Nanobody swaps against a phage-related protein

The target is a phage-related protein from Fibrobacteraceae, possibly a single domain of it.

Target sequence: MEFIFFPDPQSYDPQRGEFKDQTGDVGKEIKDLSKRHRDLYLRVKTFLEVLLKVSDLTPFLRIEQIYKFPKEYEDLYEMRIPKQARGGVFRIYFCMSLRKLNTLILLCAELKHKTKPMKLETAMQKMKQYKELVKQGVMS

Starting nanobody, numbered sequentially rather than by an antibody scheme: QVQLVESGGGLVQPGRSLRLSCAASGYISSGTILAWYRQAPGKQRELVASIFSNGAKLYADSVKGRFTISRDNGKNTVYLQMNSLKPEDTAVYYCNVLDSEYWGQGTQVTVSS

Co-folded model of the target and the binder:
Amino acid sequence: MEFIFFPDPQSYDPQRGEFKDQTGDVGKEIKDLSKRHRDLYLRVKTFLEVLLKVSDLTPFLRIEQIYKFPKEYEDLYEMRIPKQARGGVFRIYFCMSLRKLNTLILLCAELKHKTKPMKLETAMQKMKQYKELVKQGVMS
Amino acid sequence: QVQLVESGGGLVQPGRSLRLSCAASGYISSGTILAWYRQAPGKQRELVASIFSNGAKLYADSVKGRFTISRDNGKNTVYLQMNSLKPEDTAVYYCNVLDSEYWGQGTQVTVSS
């Protein structure tokens, strides 16, 4: 798998065709883990690095470490690191690239101690923005 | 609930080998990533190696070519073969599954002349 960190649309560099991770939720949230939750940061980093070496998410879907949302959130996924924890679950919301095979678009992330997601609507909004940028030909 | 128990640590001279074992006390799914981490005194914990069921393996740059991670699915056991040991490899070694929050007590490896 490959990753593209989806930034705020204003952070897109059209001359380079690259996203700038200036206000990138996922990059910032992972960096914050390295300061506050070292052991969780190591798990998140290791999980992402293993994902770079796989082409099939089915094993993670089967154990619900990756979750595919139902139809009202069609195309939205989340990673859960760990799957379940009293001390909090780090969640990364993502969708599949519309143009590139085996490429994940990382939308936003949160360290969650509560029973309901706080960033699910944010993730949906970012996914819609990504799809619009692809439709306009400014993103892959 | 899966619990992991590390074993096989010890005191060895530089250039020697050790084999660490990580025995699981429960079912481990094929979707589970297993990893070895280490922590030296006064240092942060770091990844040493990880293994996934599709054969994907990761190694820290400092151990590449010297350490080999492997898995025996029949015994729910993960191994770390450590060759050409250096004093810098001195640490407590921890085995873990990435879908769990728990850390074991680890096994001490000391490389000293």
């Amino acid at each position: 798998m490959e990753f593209i960190f989806f930034p705020d649309p204003q952070s897109y560099d059209p001359q380079r065709g690259e996203f700038k991770d200036q206000t990138g939720d996922v990059g910032k949230e992972i960096k914050d883990l390295s300061k506050r939750h070292r052991d969780l940061y190591l798990r998140v980093k290791t999980f992402l690095e293993v994902l770079l070496k796989v082409s099939d998410l089915t094993p993670f879907l089967r154990i619900e470490q990756i979750y595919k949302f139902p139809k009202e959130y069609e195309d939205l996924y989340e990673m859960r690191i760990p799957k379940q924890a009293r001390g909090g679950v780090f969640r990364i919301y993502f969708c599949m690239s519309l143009r590139k095979l085996n490429t994940l678009i990382l939308l936003c992330a949160e360290l969650k101690h509560k029973t309901k997601p706080m960033k699910l609507e944010t993730a949906m909004q970012k996914m819609k923005q990504y799809k619009e940028l692809v439709k306009q030909g400014v993103m892959s | 609930q899966v619990q992991l128990v590390e074993s096989g640590g010890g005191l060895v001279q530089p250039g020697r080998s050790l084999r660490l074992s990580c025995a699981a006390s429960g079912y481990i799914s094929s979707g589970t990533i297993l990893a070895w981490y280490r922590q030296a005194p006064g240092k942060q914990r770091e990844l040493v190696a990880s293994i996934f069921s599709n054969g994907a393996k990761l190694y820290a740059d400092s151990v590449k070519g010297r350490f080999t991670i492997s898995r025996d699915n029949g015994k729910n056991t993960v191994y770390l073969q450590m060759n050409s040991l250096k004093p810098e490899d001195t640490a407590v070694y921890y085995c873990n599954v990435l879908d769990s929050e728990y850390w074991g007590q680890g096994t001490q490896v000391t490389v000293s002349s």

The site covers the target's helical surface from Arg38 to Lys53, a second helical patch around Phe60, and neighbouring loops. All structures and effects on binding here are computed, not measured. Each mutant is compared with the reference, the best design so far. Swapped residues are always the nanobody's, and the partners they touch are the target's.

1. Problem: Ser29 grazes Ile63, Leu98 rests on Thr46 and Phe47, and Ser100's backbone hydrogen-bonds to Arg43. What do S29T, L98M and S100N do together? Solution: They are predicted to impair binding severely. The mutant cannot be placed reliably, so no single swap can be blamed.

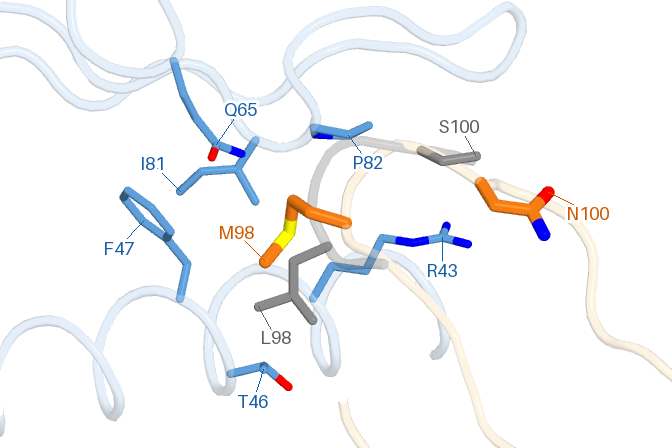
L98M and S100N near Arg43, Thr46 and Phe47, with old side chains gray, new ones orange and target residues blue. Here and below, any dashes link polar atoms that lie close in one sampled model; the discussion ignores those that don't recur across predictions.

2. Problem: In CDR3, Glu101 lies against Ala85 and hydrogen-bonds to Arg43 through its backbone. How does E101T fare? Solution: Predicted binding falls sharply, and the binding position becomes uncertain. Short, branched threonine may lack the reach or charge that suits this arginine-rich corner.

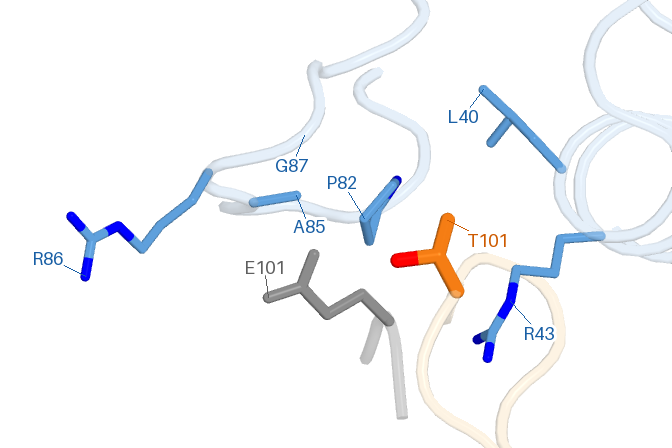
E101T laid onto the reference pose, near Arg43, Ala85 and Arg86.

3. Problem: Gly31 in CDR1 only brushes Pro59, Phe60, Ile63 and Gln65. What follows from G31D? Solution: The swap is predicted to improve binding, and this mutant becomes the reference. Asp31 packs against Pro59 and Ile63 and forms a salt bridge with Arg62, probably helping by filling space while pairing opposite charges.

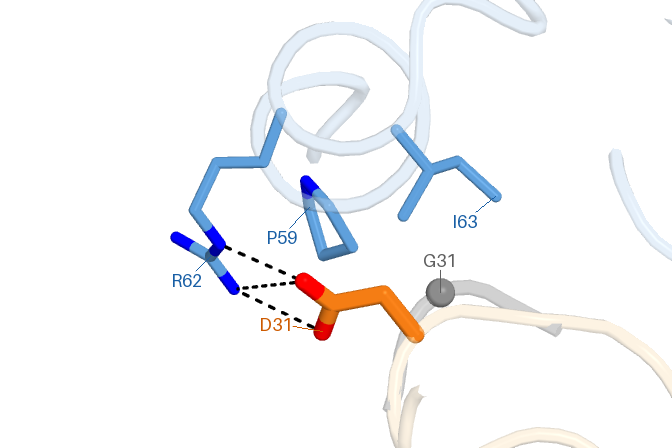
G31D beside Pro59, Arg62 and Ile63.

4. Problem: Ser100 holds Arg43 through its backbone. What happens with S100G? Solution: A large loss of binding is predicted, with no dependable pose. Glycine can make the same backbone bond, so the contacts alone do not explain this. Extra flexibility may unsettle CDR3.

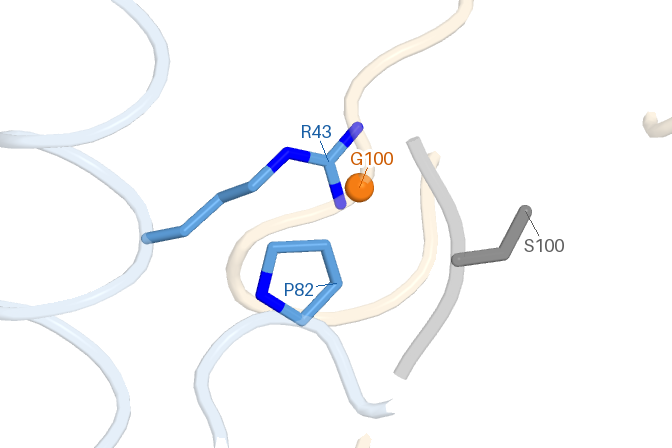
S100G laid onto the reference pose, near Arg43 and Pro82.

5. Problem: Thr32 skims Ile63, Leu34 has no lasting partner, and Ala56 in CDR2 meets Lys53. What comes of T32S, L34M and A56I? Solution: Together they are predicted to improve binding, and all three enter the reference. Their partners are unchanged, though Ile56 may cover more of Lys53's hydrocarbon stem. Elsewhere, the nanobody's Leu98 gains a backbone hydrogen bond to Arg43, Tyr102 loses one, and Asp99 settles against Ile63. The credit cannot be divided among the swaps.

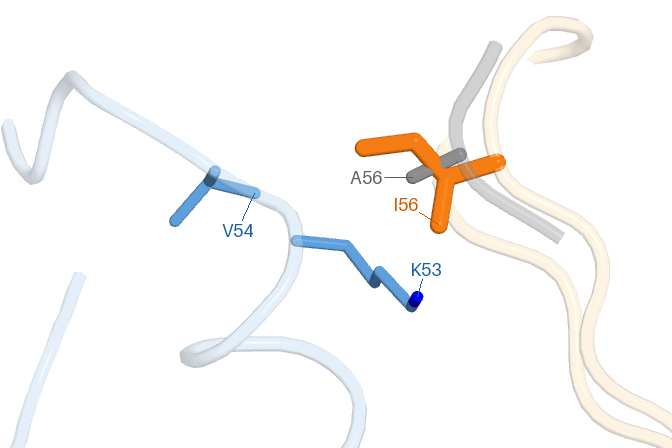
A56I beside Lys53 and Val54.

6. Problem: Ile33 sits on Phe47, Val50 and Phe60, Leu98 contacts Arg43, Thr46 and Phe47, and Tyr102 grazes Arg43. What is the effect of I33G, L98S and Y102M? Solution: The set is predicted to impair binding greatly, leaving no credible pose. Removing two greasy side chains from around Phe47 is a plausible cause, though neither is tested alone.

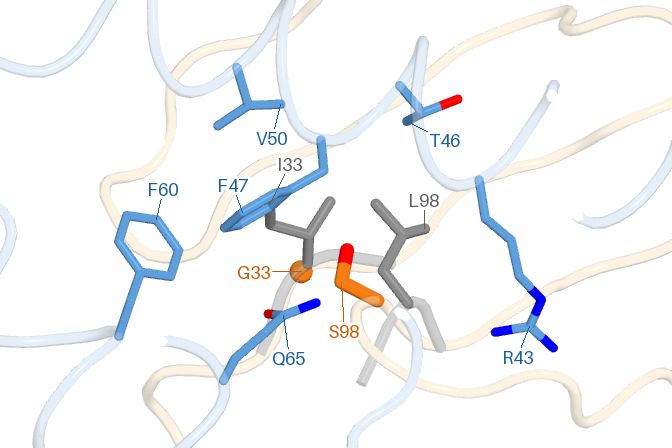
L98S and I33G laid onto the reference pose, near Thr46, Phe47, Val50 and Phe60.

7. Problem: Asp99 leans on Ile63 and Gln65 and shares a backbone-to-backbone hydrogen bond with Lys83. What does D99N do? Solution: Modelled binding is far weaker, and the placement is unreliable. Asparagine is nearly the same shape, so the negative charge probably matters, although Asp99 shows no salt bridge to the target.

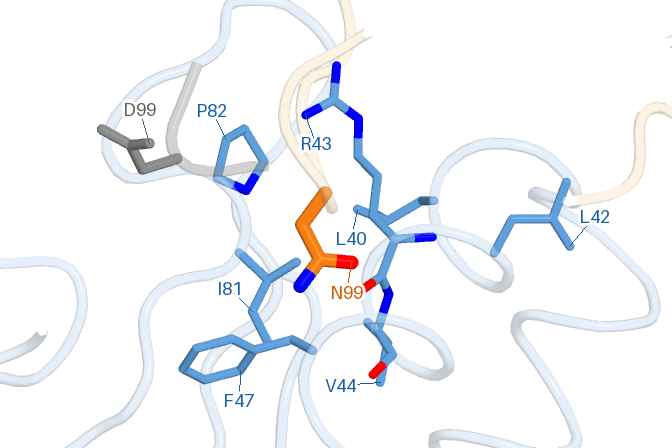
D99N laid onto the reference pose, near Arg43, Phe47 and Pro82.

8. Problem: Ser32 brushes Ile63, Asp99 touches Ile63, Gln65 and Lys83, and Glu101 contacts Arg43, Ala85 and Arg86's backbone. How do S32I, D99K and E101A perform? Solution: They are predicted to impair binding heavily, and no clear pose emerges. Losing two acids and adding a lysine probably suits this basic region poorly, but the effects cannot be separated.

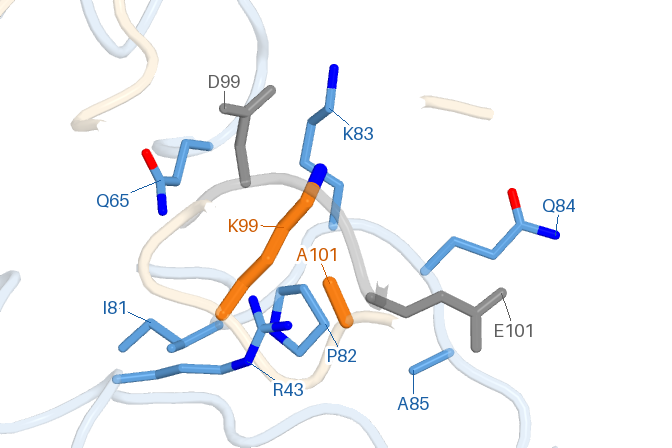
D99K and E101A laid onto the reference pose, near Arg43, Gln65, Lys83 and Ala85.

9. Problem: Phe52 nestles among Val50, Val54, Pro59 and Phe60, while Leu98 covers Thr46 and Phe47 and Asp99 meets Ile63, Gln65 and Lys83. What about F52W, L98K and D99E? Solution: Predicted binding drops steeply, with the complex left in doubt. Tryptophan may crowd its pocket, lysine puts charge on a greasy surface, and glutamate may overreach. Any could be responsible.

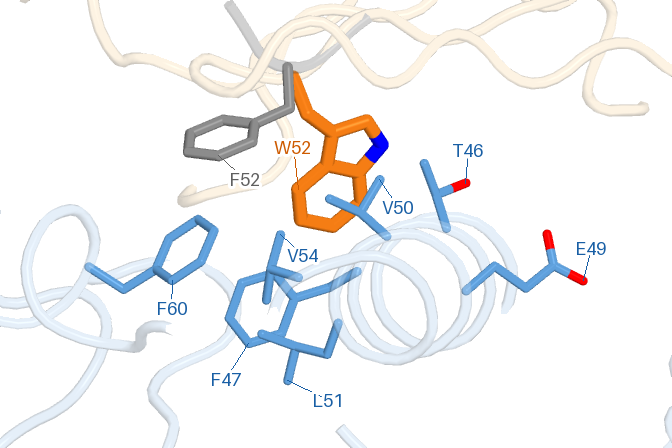
F52W laid onto the reference pose, near Val50, Val54 and Phe60.

10. Problem: Ile56 lies along Lys53. What results from I56D? Solution: This swap is predicted to impair binding markedly. Asp56 hardly reaches Lys53 and forms no salt bridge, and the nanobody's Arg45 loses its backbone hydrogen bond to Arg38. Since both alanine and isoleucine pack here, the position seems to want nonpolar contact more than an opposite charge.

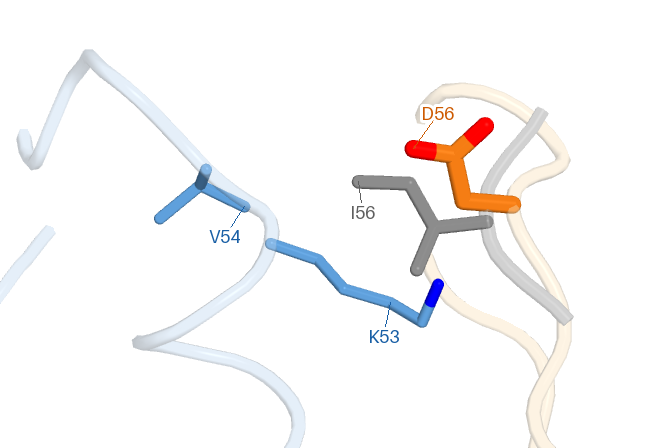
I56D beside Lys53 and Val54.

11. Problem: Asp31 pairs with Arg62, Phe52 fills the patch around Val54 and Phe60, and Leu58 touches Glu49, Val50 and Lys53. Where do D31K, F52L and L58Y lead? Solution: A major loss of binding is predicted, without a trustworthy pose. Lys31 could repel Arg62, and the other swaps could spoil the hydrophobic fit, but their shares are unknown.

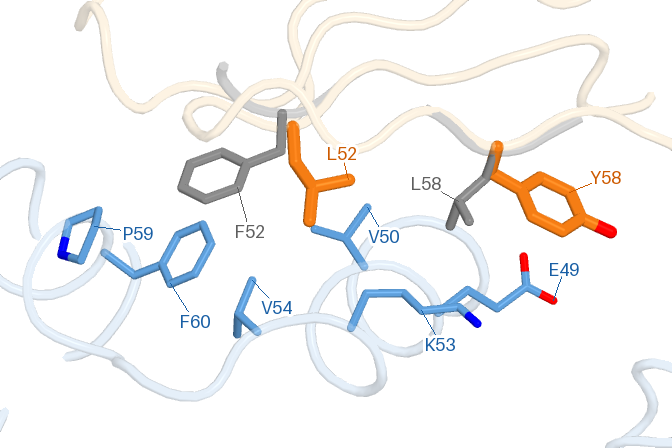
L58Y and F52L laid onto the reference pose, near Glu49, Val50, Lys53 and Phe60.

12. Problem: Asp31 packs against Pro59 and Ile63 as well as pairing with Arg62. How does D31W compare? Solution: It is predicted to impair binding. Trp31 touches the same residues, and the nanobody's Ile56 picks up Val54, but the salt bridge is gone. Added bulk apparently cannot replace the charge pair.

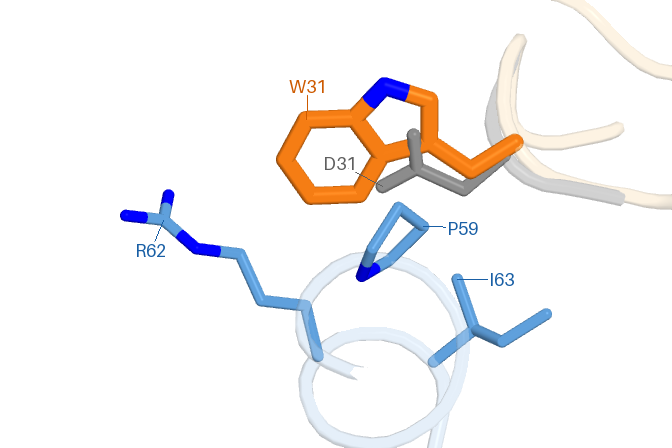
D31W beside Pro59, Arg62 and Ile63.

13. Problem: Ala35 skims Thr46, Leu58 rests on Glu49, Val50 and Lys53, and Asp99 contacts Ile63, Gln65 and Lys83. What do A35Y, L58R and D99M bring? Solution: Computed binding is much poorer, and the mutant finds no convincing position. Crowding by Tyr35, a positive charge near Lys53 and the loss of Asp99 are all possible causes.

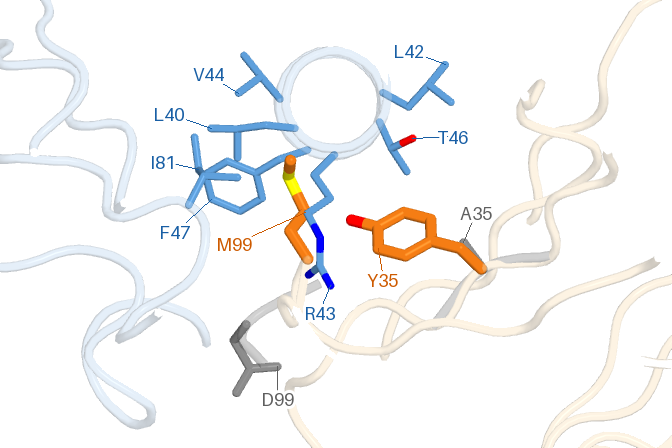
D99M and A35Y laid onto the reference pose, near Arg43, Thr46 and Phe47.

14. Problem: Leu98 packs against Thr46 and Phe47, with its backbone bonded to Arg43. What does L98Y change? Solution: It is predicted to impair binding substantially. Tyr98 keeps the backbone bond and lies against Arg43, Phe47 and Gln65, but leaves Thr46. The nanobody's Asp99 loses Ile63, Gln65 and Lys83, suggesting that the larger ring displaces its neighbour.

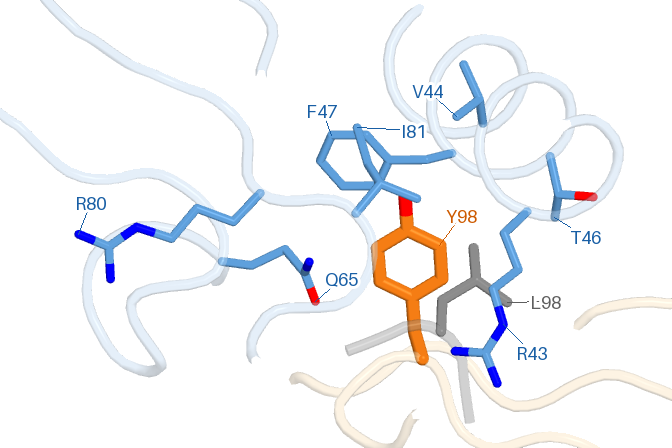
L98Y among Arg43, Thr46, Phe47 and Gln65.

15. Problem: Asp31 pairs with Arg62, Phe52 covers Val50, Val54, Pro59 and Phe60, and Tyr102 brushes Arg43. How do D31G, F52G and Y102T turn out? Solution: Binding is predicted to suffer badly, and no pose is well supported. The mutant undoes the earlier favourable swap at 31 and removes a central aromatic ring, and both probably contribute.

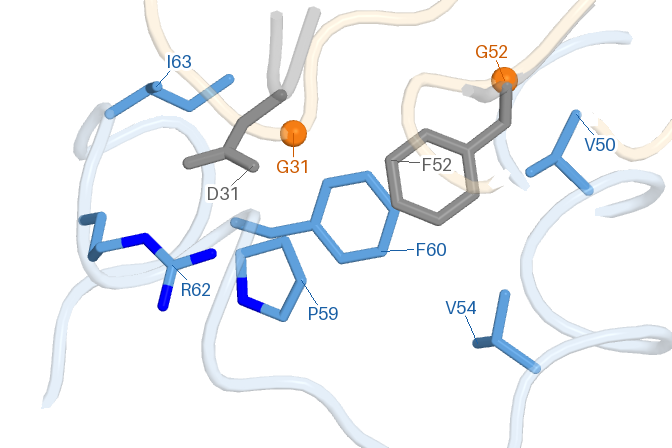
D31G and F52G laid onto the reference pose, near Val50, Pro59, Phe60 and Arg62.

16. Problem: Asn96 grazes Arg43, Asp99 meets Ile63, Gln65 and Lys83, and Ser100's backbone holds Arg43. What is the result of N96I, D99G and S100N? Solution: They are predicted to impair binding severely, leaving the placement unresolved. The combination may distort CDR3, consistent with the single swaps at 99 and 100, but no one cause is isolated.

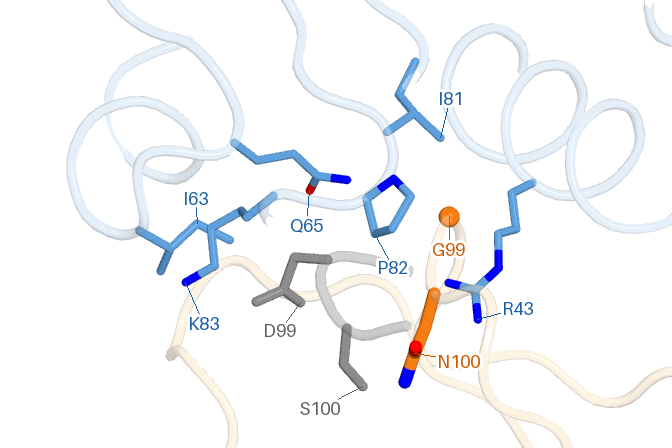
D99G and S100N laid onto the reference pose, near Arg43, Ile63, Gln65 and Lys83.

The best design overall is mutant 5, carrying G31D, T32S, L34M and A56I. Its interface is modelled confidently, and it is predicted to bind far better than the start.

Final sequence: QVQLVESGGGLVQPGRSLRLSCAASGYISSDSIMAWYRQAPGKQRELVASIFSNGIKLYADSVKGRFTISRDNGKNTVYLQMNSLKPEDTAVYYCNVLDSEYWGQGTQVTVSS

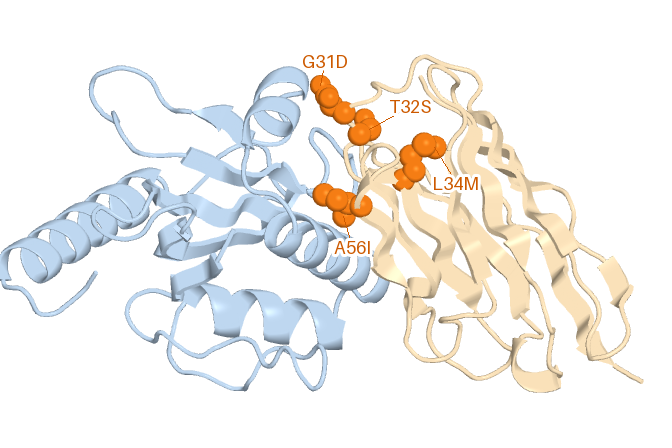
The final complex, with the target pale blue, the nanobody pale orange and side chains that differ from the start as orange spheres.

The predictions favor a nanobody that covers the target's Phe47, Val50 and Phe60 with close-fitting hydrophobic side chains, here Ile33, Phe52, Leu58 and Leu98, although only Leu98 is tested alone. They favor aspartate at binder position 31, facing Arg62, and a nonpolar residue at 56, along Lys53. CDR3 fares best with Asp99, Ser100 and Glu101 retained and its backbone hydrogen-bonding to Arg43. The framework's Tyr37, Gln44, Arg45, Leu47 and Trp103, never swapped, hold the target's helix from Arg38 to Thr46.

The changes predicted to be worth avoiding are removing the acids at 31, 99 or 101, putting glycine at 100, enlarging Leu98 to tyrosine, and placing aspartate at 56 merely because a lysine is nearby.